The face of the putative Fis-like DNA-binding protein from a Pseudomonadales bacterium posed a mixed chemical problem. Its helices placed leucine, valine and tyrosine side chains among acidic and basic ones, so a binder had to cover nonpolar surface without leaving nearby charges unpartnered. All structures and binding outcomes described here were computed by a prediction model and were not measured.

Target sequence: MAKKNISKAVRRTVEAYIADMEDQEITDLYELVLKEVEAPMLNSVLRHTGNNQSKTATMLGLSRGTLRKKLRKYRLL

Starting nanobody: QVQLVESGGGSVQAGGSLRLSCAASGQTSKIAAMGWFRQAPGKEREGVAALSRLLKEAYYADSVKGRFTVSLDNAKNTVYLQMNSLKPEDTALYYCAASLGPDLLSNPDDPDTYWGQGTQVTVSA

Folding the sequences together gives this model.
Amino acid sequence: MAKKNISKAVRRTVEAYIADMEDQEITDLYELVLKEVEAPMLNSVLRHTGNNQSKTATMLGLSRGTLRKKLRKYRLL
Amino acid sequence: QVQLVESGGGSVQAGGSLRLSCAASGQTSKIAAMGWFRQAPGKEREGVAALSRLLKEAYYADSVKGRFTVSLDNAKNTVYLQMNSLKPEDTALYYCAASLGPDLLSNPDDPDTYWGQGTQVTVSA
Repeated sequence: MAKKNISKAVRRTVEAYIADMEDQEITDLYELVLKEVEAPMLNSVLRHTGNNQSKTATMLGLSRGTLRKKLRKYRLL
Repeated sequence: QVQLVESGGGSVQAGGSLRLSCAASGQTSKIAAMGWFRQAPGKEREGVAALSRLLKEAYYADSVKGRFTVSLDNAKNTVYLQMNSLKPEDTALYYCAASLGPDLLSNPDDPDTYWGQGTQVTVSA
């Protein structure tokens, strides 16, 4: 039975992307990967709290200011 | 800045096929998703198909699912739309779009979304 974990999924995605890019220069991989992780995490917790930003921030361990910055970044406001 | 150049539009009879291409140039390294929107006269612009750059998960409007296929060549920064079994209601101006976020279809009015000039697809009965 294959082990389900975030680290394995990230590794596979990164390795596939590097291979897919062949000899092309790769420069912004950190941000590309972070976007794929942060957006669905924020969405899931927001859904759970009924869009309650204070409770969402508490659950995520973020300040409210930090949460709002990330929500603006991903257009979830 | 990102520039998007579409090609492949045209006129076909119902039941025909067309393949659209869109090449991105400029600062493409931060593009997280690419896809296609369309706007018919007198109607709102609607999402047609998109996929994320890293995951290559494709999303389709219900009206085109099974007939259209989106694909992405990451090395060439080029997104394609293969349109089969075309119907007159597919007639529209088709726009290529690229987003710095992974969810292109949800936020088309985001200022971080880049647009092509559009390519006309006309399907006659």

Residues are numbered sequentially along each chain, without an antibody numbering scheme. Each mutant was made from, and compared with, the template, meaning the best design up to that point.

In the starting model, the binder's CDR1 lay along target Asp28, Glu31 and Lys35. CDR2 covered the surface around target Tyr17, helped by framework residues Asn74 and Ala75, and CDR3 reached target Lys35 and Arg75.

## A32Q

With A32Q, the complex was predicted to be less stable. Binder Ala32, in CDR1, had only grazed target Leu32, Lys35 and Glu36, and the mutant had no reliable docking position. A long polar side chain may have been hard to accommodate there.

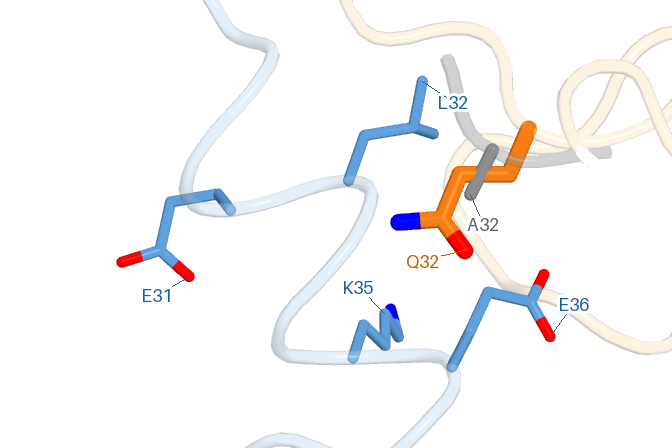
A32Q beside target Glu31, Leu32, Lys35 and Glu36, with the old side chain gray, the new one orange and target residues blue. Dashes in these pictures mark polar contacts in a single prediction; the text follows the consensus of the predictions, so the two can differ.

## L54F/L55Y

Once L54F/L55Y was made, the modelled interaction was severely undermined. In CDR2, Leu54 had nestled against target Thr13, Tyr17, Leu32, Val33 and Glu36, while Leu55 rested on Thr13 and Glu36. No convincing complex formed. Rigid aromatic rings may not have fitted where leucines did, though neither change was tested alone.

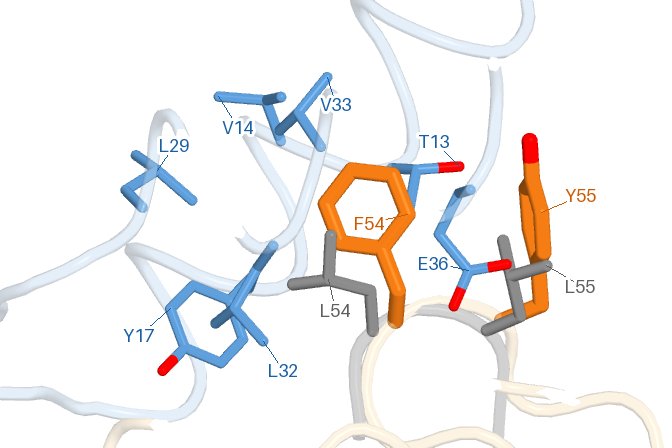
L54F/L55Y with target Thr13, Tyr17, Leu32, Val33 and Glu36.

## L54G/D110E

The L54G/D110E mutant was expected to bind far less tightly than the template. Glycine removed the binder side chain that filled the nonpolar patch, while glutamate lengthened the CDR3 acid paired with target Arg75. The model could not place this mutant with confidence. Lost nonpolar burial was the likelier cause, since the other change kept its charge.

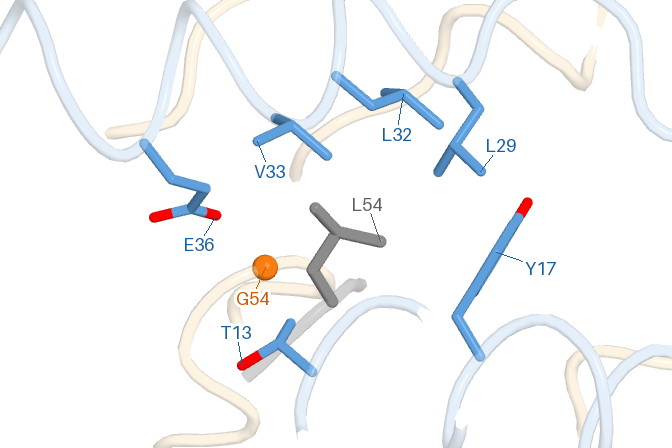
L54G, overlaid on the template's pose, with target Thr13, Tyr17, Leu32, Val33 and Glu36.

## K30D

K30D gave a much less stable predicted complex. Lys30 in CDR1 had lain against target Asp28, formed a salt bridge with Glu31 and made a backbone hydrogen bond with Lys35. The mutant's placement was uncertain. Reversing the charge set a carboxylate beside two target acids, which probably repelled it.

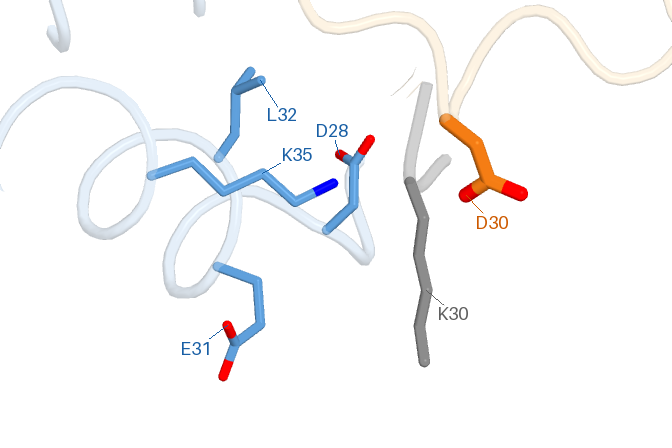
K30D with target Asp28, Glu31, Leu32 and Lys35.

## S29Y/G101F

After S29Y/G101F, the computed interaction was greatly weakened. Ser29 in CDR1 had sat against target Asp28 and hydrogen-bonded to it, whereas Gly101 in CDR3 had no persistent contact. No dependable binding mode emerged. Tyrosine would hold its hydroxyl much farther out than serine, possibly breaking that bond, but the two effects could not be separated.

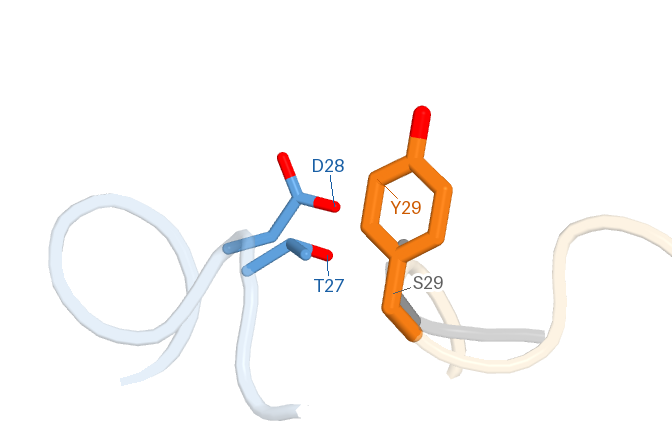
S29Y, overlaid on the template's pose, with target Thr27 and Asp28.

## L55Q

The L55Q mutant was predicted to bind about as well as the template, and was not kept. Binder Gln55 gave up leucine's packing on target Thr13 and only brushed Glu36, while binder Ser52 gained a hydrogen bond to Glu36. The new bond may have offset the lost packing, and position 55 appeared not to require a nonpolar residue.

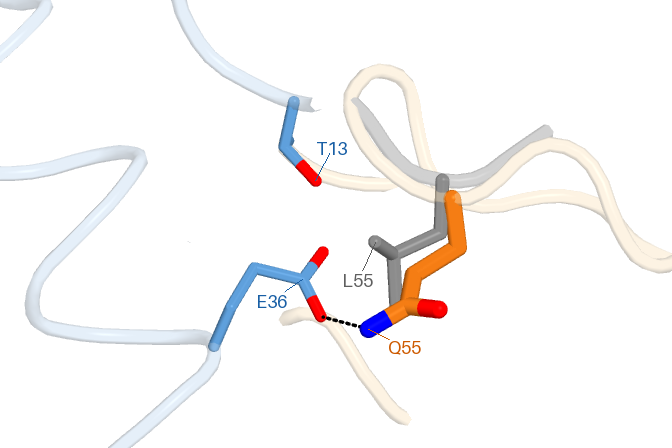
L55Q with target Thr13 and Glu36.

## S29D

With S29D, the predicted stability of the complex fell sharply, and the binder had no well-defined position. Serine's hydroxyl could donate a hydrogen bond to target Asp28, whereas an ionized aspartate cannot and carries the same charge. This single change suggested that CDR1 was sensitive to what faced that acid.

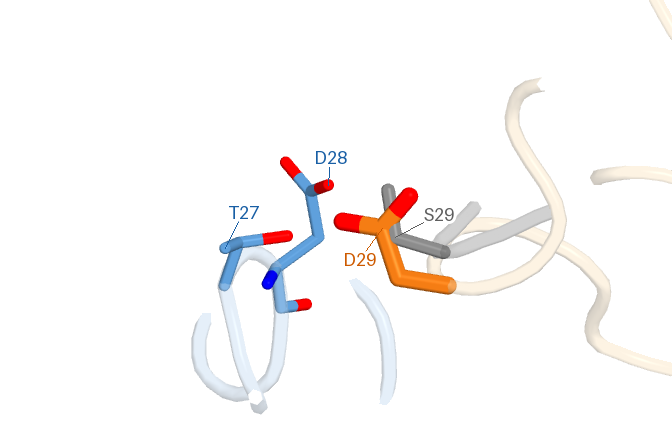
S29D, overlaid on the template's pose, with target Thr27 and Asp28.

## K30Y/G101L

Once K30Y/G101L was introduced, the modelled interaction was badly undermined. Tyrosine removed the binder's positive charge beside target Asp28 and Glu31, and leucine added a side chain at a CDR3 position that had lacked lasting contacts. The model settled on no trustworthy arrangement. Losing the lysine was a plausible cause, though this pair alone could not establish it.

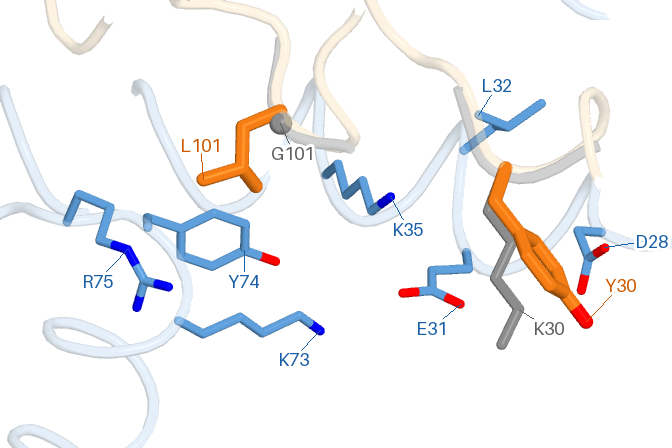
K30Y/G101L, overlaid on the template's pose, with target Asp28, Glu31, Lys35, Tyr74 and Arg75.

## K56F/L100P

The K56F/L100P mutant was expected to bind less tightly, and it docked without confidence. Lys56 in CDR2 had formed a salt bridge with target Asp20, and Leu100 in CDR3 a backbone hydrogen bond with target Lys35. Phenylalanine cannot pair with an acid, and proline constrains the backbone, so either could have been responsible.

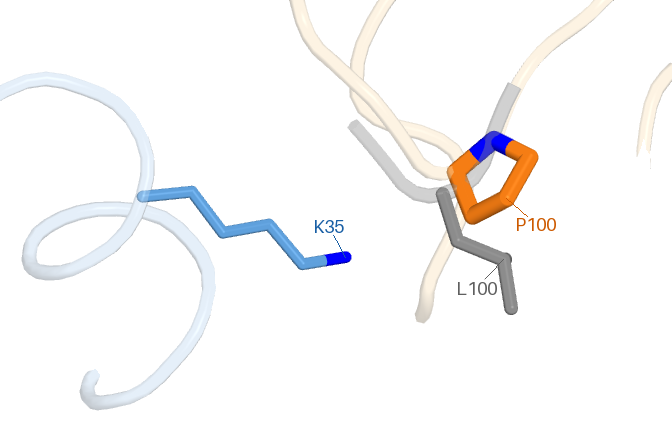
L100P with target Lys35.

## D110E

With D110E alone, the complex was predicted to be about as stable as before, and the template stayed unchanged. Like aspartate, binder Glu110 lay against target Arg75 and formed a salt bridge with it. The flexible arginine apparently accommodated the extra methylene. This pointed to L54G as the damaging change in L54G/D110E.

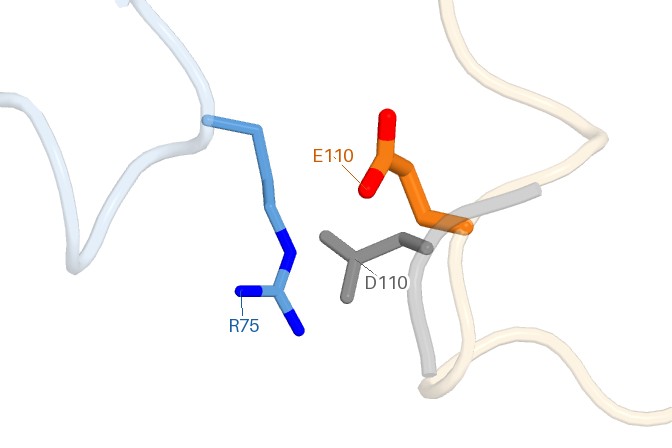
D110E with target Arg75.

## R53G/P102Y

R53G/P102Y greatly weakened the computed interaction. Arg53 in CDR2 had leaned on target Tyr17, and Pro102 in CDR3 on target Lys35. No credible complex remained. Glycine removed one packing surface and tyrosine replaced a compact ring with a bulky one. Both could also have loosened their loops, so their shares were unresolved.

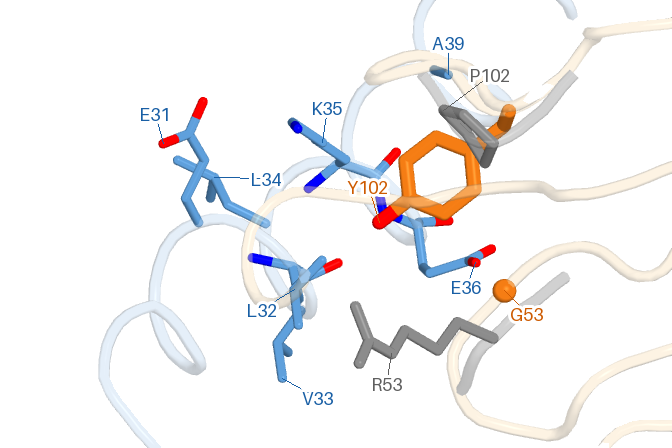
P102Y from R53G/P102Y, overlaid on the template's pose, with target Glu31, Leu32, Lys35, Glu36 and Ala39.

## S29R/L54S

The S29R/L54S mutant was predicted to bind far more weakly, with no settled orientation. Arginine might have complemented target Asp28, but it is much larger than the binder serine that had bonded there. Serine at binder position 54 was probably too small and polar to cover target Tyr17, Leu32 and Val33, which could have masked any benefit.

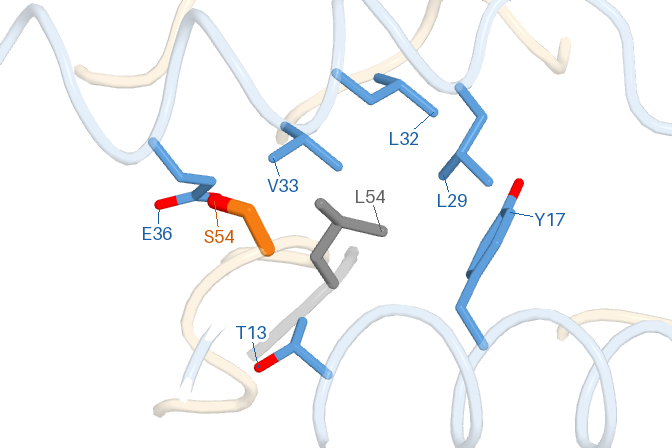
L54S, overlaid on the template's pose, with target Thr13, Tyr17, Leu32 and Val33.

## K30W/L100E

With K30W/L100E, the modelled complex was far less stable and poorly defined. Tryptophan could not reproduce binder Lys30's salt bridge to target Glu31. Glutamate might have attracted target Lys35, but binder Leu100 had bonded to that residue through the backbone, so its side chain may have pointed elsewhere. Neither effect was isolated.

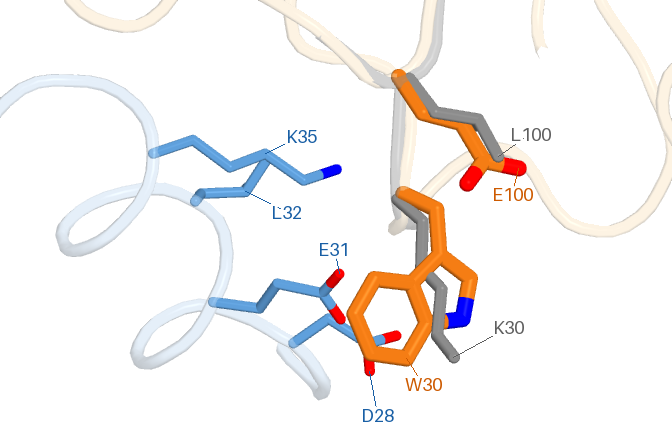
K30W/L100E, overlaid on the template's pose, with target Asp28, Glu31, Leu32 and Lys35.

## A32V/D110T

Once A32V/D110T was made, the predicted interaction was strengthened, and this mutant became the template. Binder Val32, like alanine, only skimmed target Leu32, Lys35 and Glu36. Binder Thr110 still rested on target Arg75 but made no salt bridge, and binder Lys30 lost its backbone hydrogen bond to Lys35. These contacts did not explain the gain, and neither change could be credited alone. They did suggest that a charge at position 110 was dispensable.

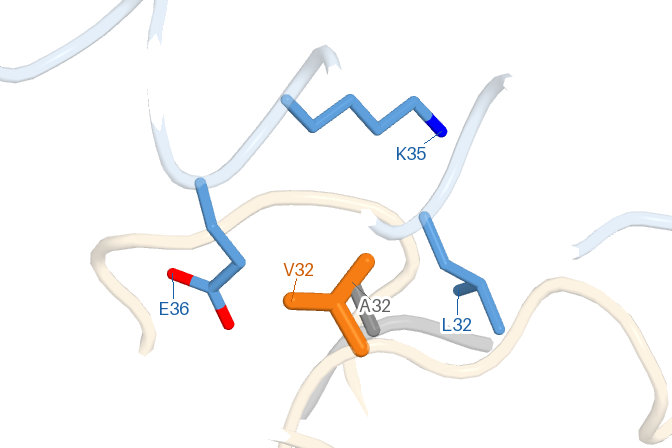
A32V with target Leu32, Lys35 and Glu36.

## V32N/S52Y

The V32N/S52Y mutant was expected to bind much less tightly than the new template. Binder Val32 and the CDR2 residue Ser52 had both been in light contact with target Glu36, and their replacement left no reliable fit. Asparagine echoed the earlier glutamine in putting an amide at position 32, but tyrosine may equally have crowded the site.

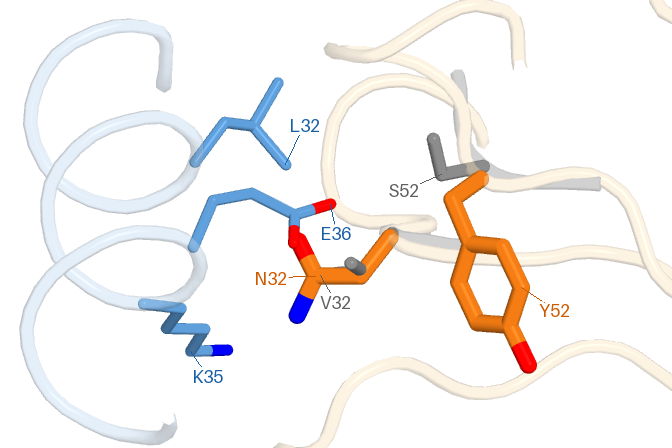
V32N/S52Y, overlaid on the template's pose, with target Leu32, Lys35 and Glu36.

## A33T/N107L

With A33T/N107L, the complex was predicted to be more stable, and both changes were carried forward. Binder position 33 in CDR1 made no consistent contact before or after, and position 107 in CDR3 remained at the fringe of target Arg75. Elsewhere, binder Val32 now packed against target Glu36 and binder Ser52 hydrogen-bonded to it, while Thr110 lost its packing on Arg75. The benefit may have come indirectly from loop positioning, through either change or both.

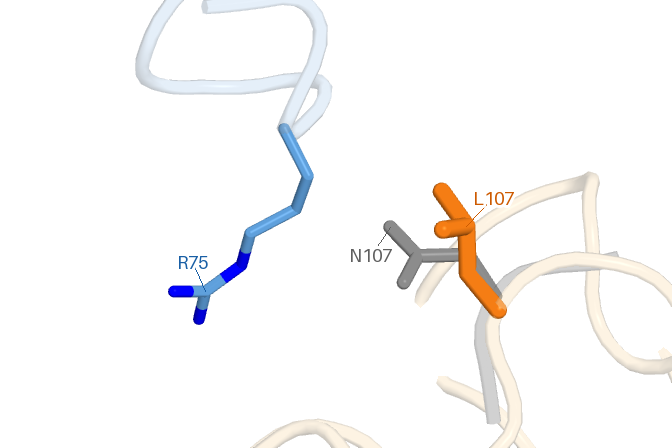
N107L with target Arg75.

## S29F/L54V

After S29F/L54V, the modelled interaction was severely weakened. In this template, binder Ser29 hydrogen-bonded to target Thr27 and Asp28, and binder Leu54 contacted target Thr13, Tyr17, Val33 and Glu36. The mutant could not be docked convincingly. Phenylalanine has no hydroxyl for those bonds, and valine, though nonpolar, has less reach than leucine. Either loss might have sufficed.

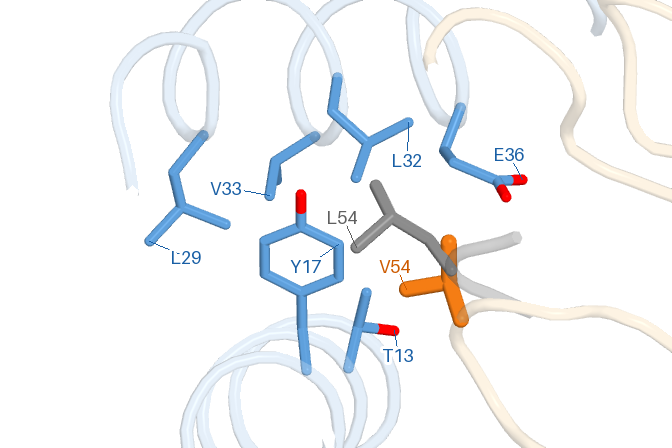
L54V with target Thr13, Tyr17, Leu32, Val33 and Glu36.

## G101L

The G101L mutant was predicted to bind more tightly and became the template. Where glycine had made no lasting contact, binder Leu101 packed against target Tyr74, a suitable partner for a nonpolar side chain. Binder Pro102 and Thr110 also regained their packing on target Lys35 and Arg75, respectively, suggesting a better-seated CDR3. The result implicated K30Y in the earlier K30Y/G101L loss, although the templates differed.

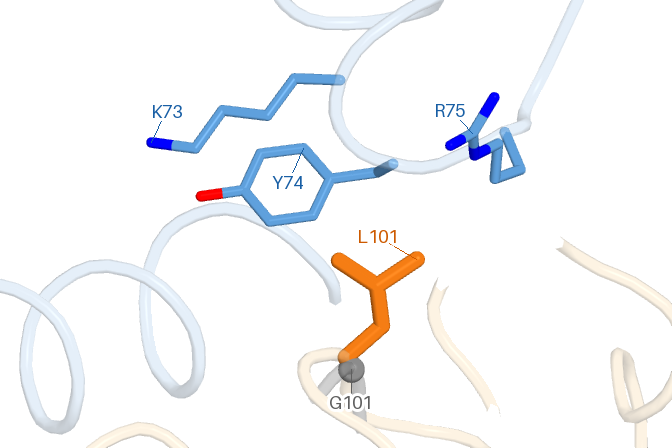
G101L with target Lys73, Tyr74 and Arg75.

## The resulting design

The best design overall carried A32V/A33T/G101L/N107L/D110T. Its predicted binding was far better than that of the starting nanobody, although the modelled interface was only moderately confident.

Final sequence: QVQLVESGGGSVQAGGSLRLSCAASGQTSKIVTMGWFRQAPGKEREGVAALSRLLKEAYYADSVKGRFTVSLDNAKNTVYLQMNSLKPEDTALYYCAASLLPDLLSLPDTPDTYWGQGTQVTVSA

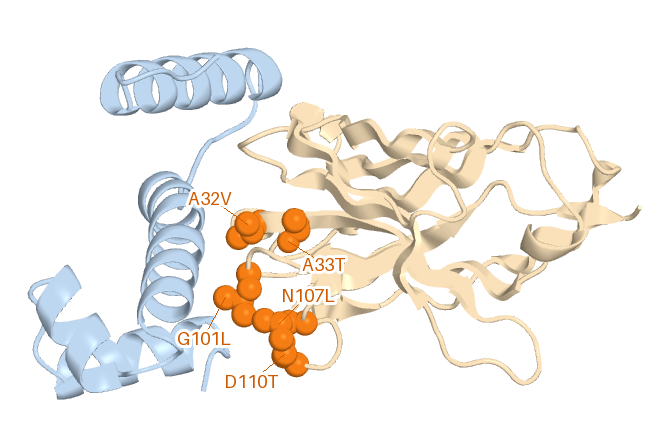
The whole final complex, with the target pale blue, the binder pale orange and side chains that differ from the start as orange spheres.

## What the target wants

The predictions favored leucine at binder position 54, covering target Thr13, Tyr17, Leu32, Val33 and Glu36. Every mutant with a smaller or aromatic residue there fared far worse, although each carried a second change. Around this patch, binder Arg53 hydrogen-bonded to target Tyr17, Lys56 and Asn74 engaged target Asp20, and Ala75 rested on target Met21. Binder position 55 tolerated glutamine.

Near target Thr27 and Asp28, the models favored a small hydrogen-bonding serine at binder position 29 and lysine at 30, even though the lysine's salt bridge was absent from the final model. Acids were the clearest thing to avoid at both positions, and aromatics, tested only in pairs, also accompanied large losses. Target Glu36 was best served by compact binder residues, Val32 for packing and Ser52 for a hydrogen bond, while glutamine at 32 was disfavored.

In CDR3, the predictions favored a nonpolar leucine at 101 against target Tyr74. It was flanked by binder Leu100, whose backbone bonded to target Lys35, and Pro102, which lay on target Lys35 and Ala39. Target Arg75 was held by packing from binder Thr110 and Pro111 and a salt bridge from Asp112, and it did not appear to need a second acid.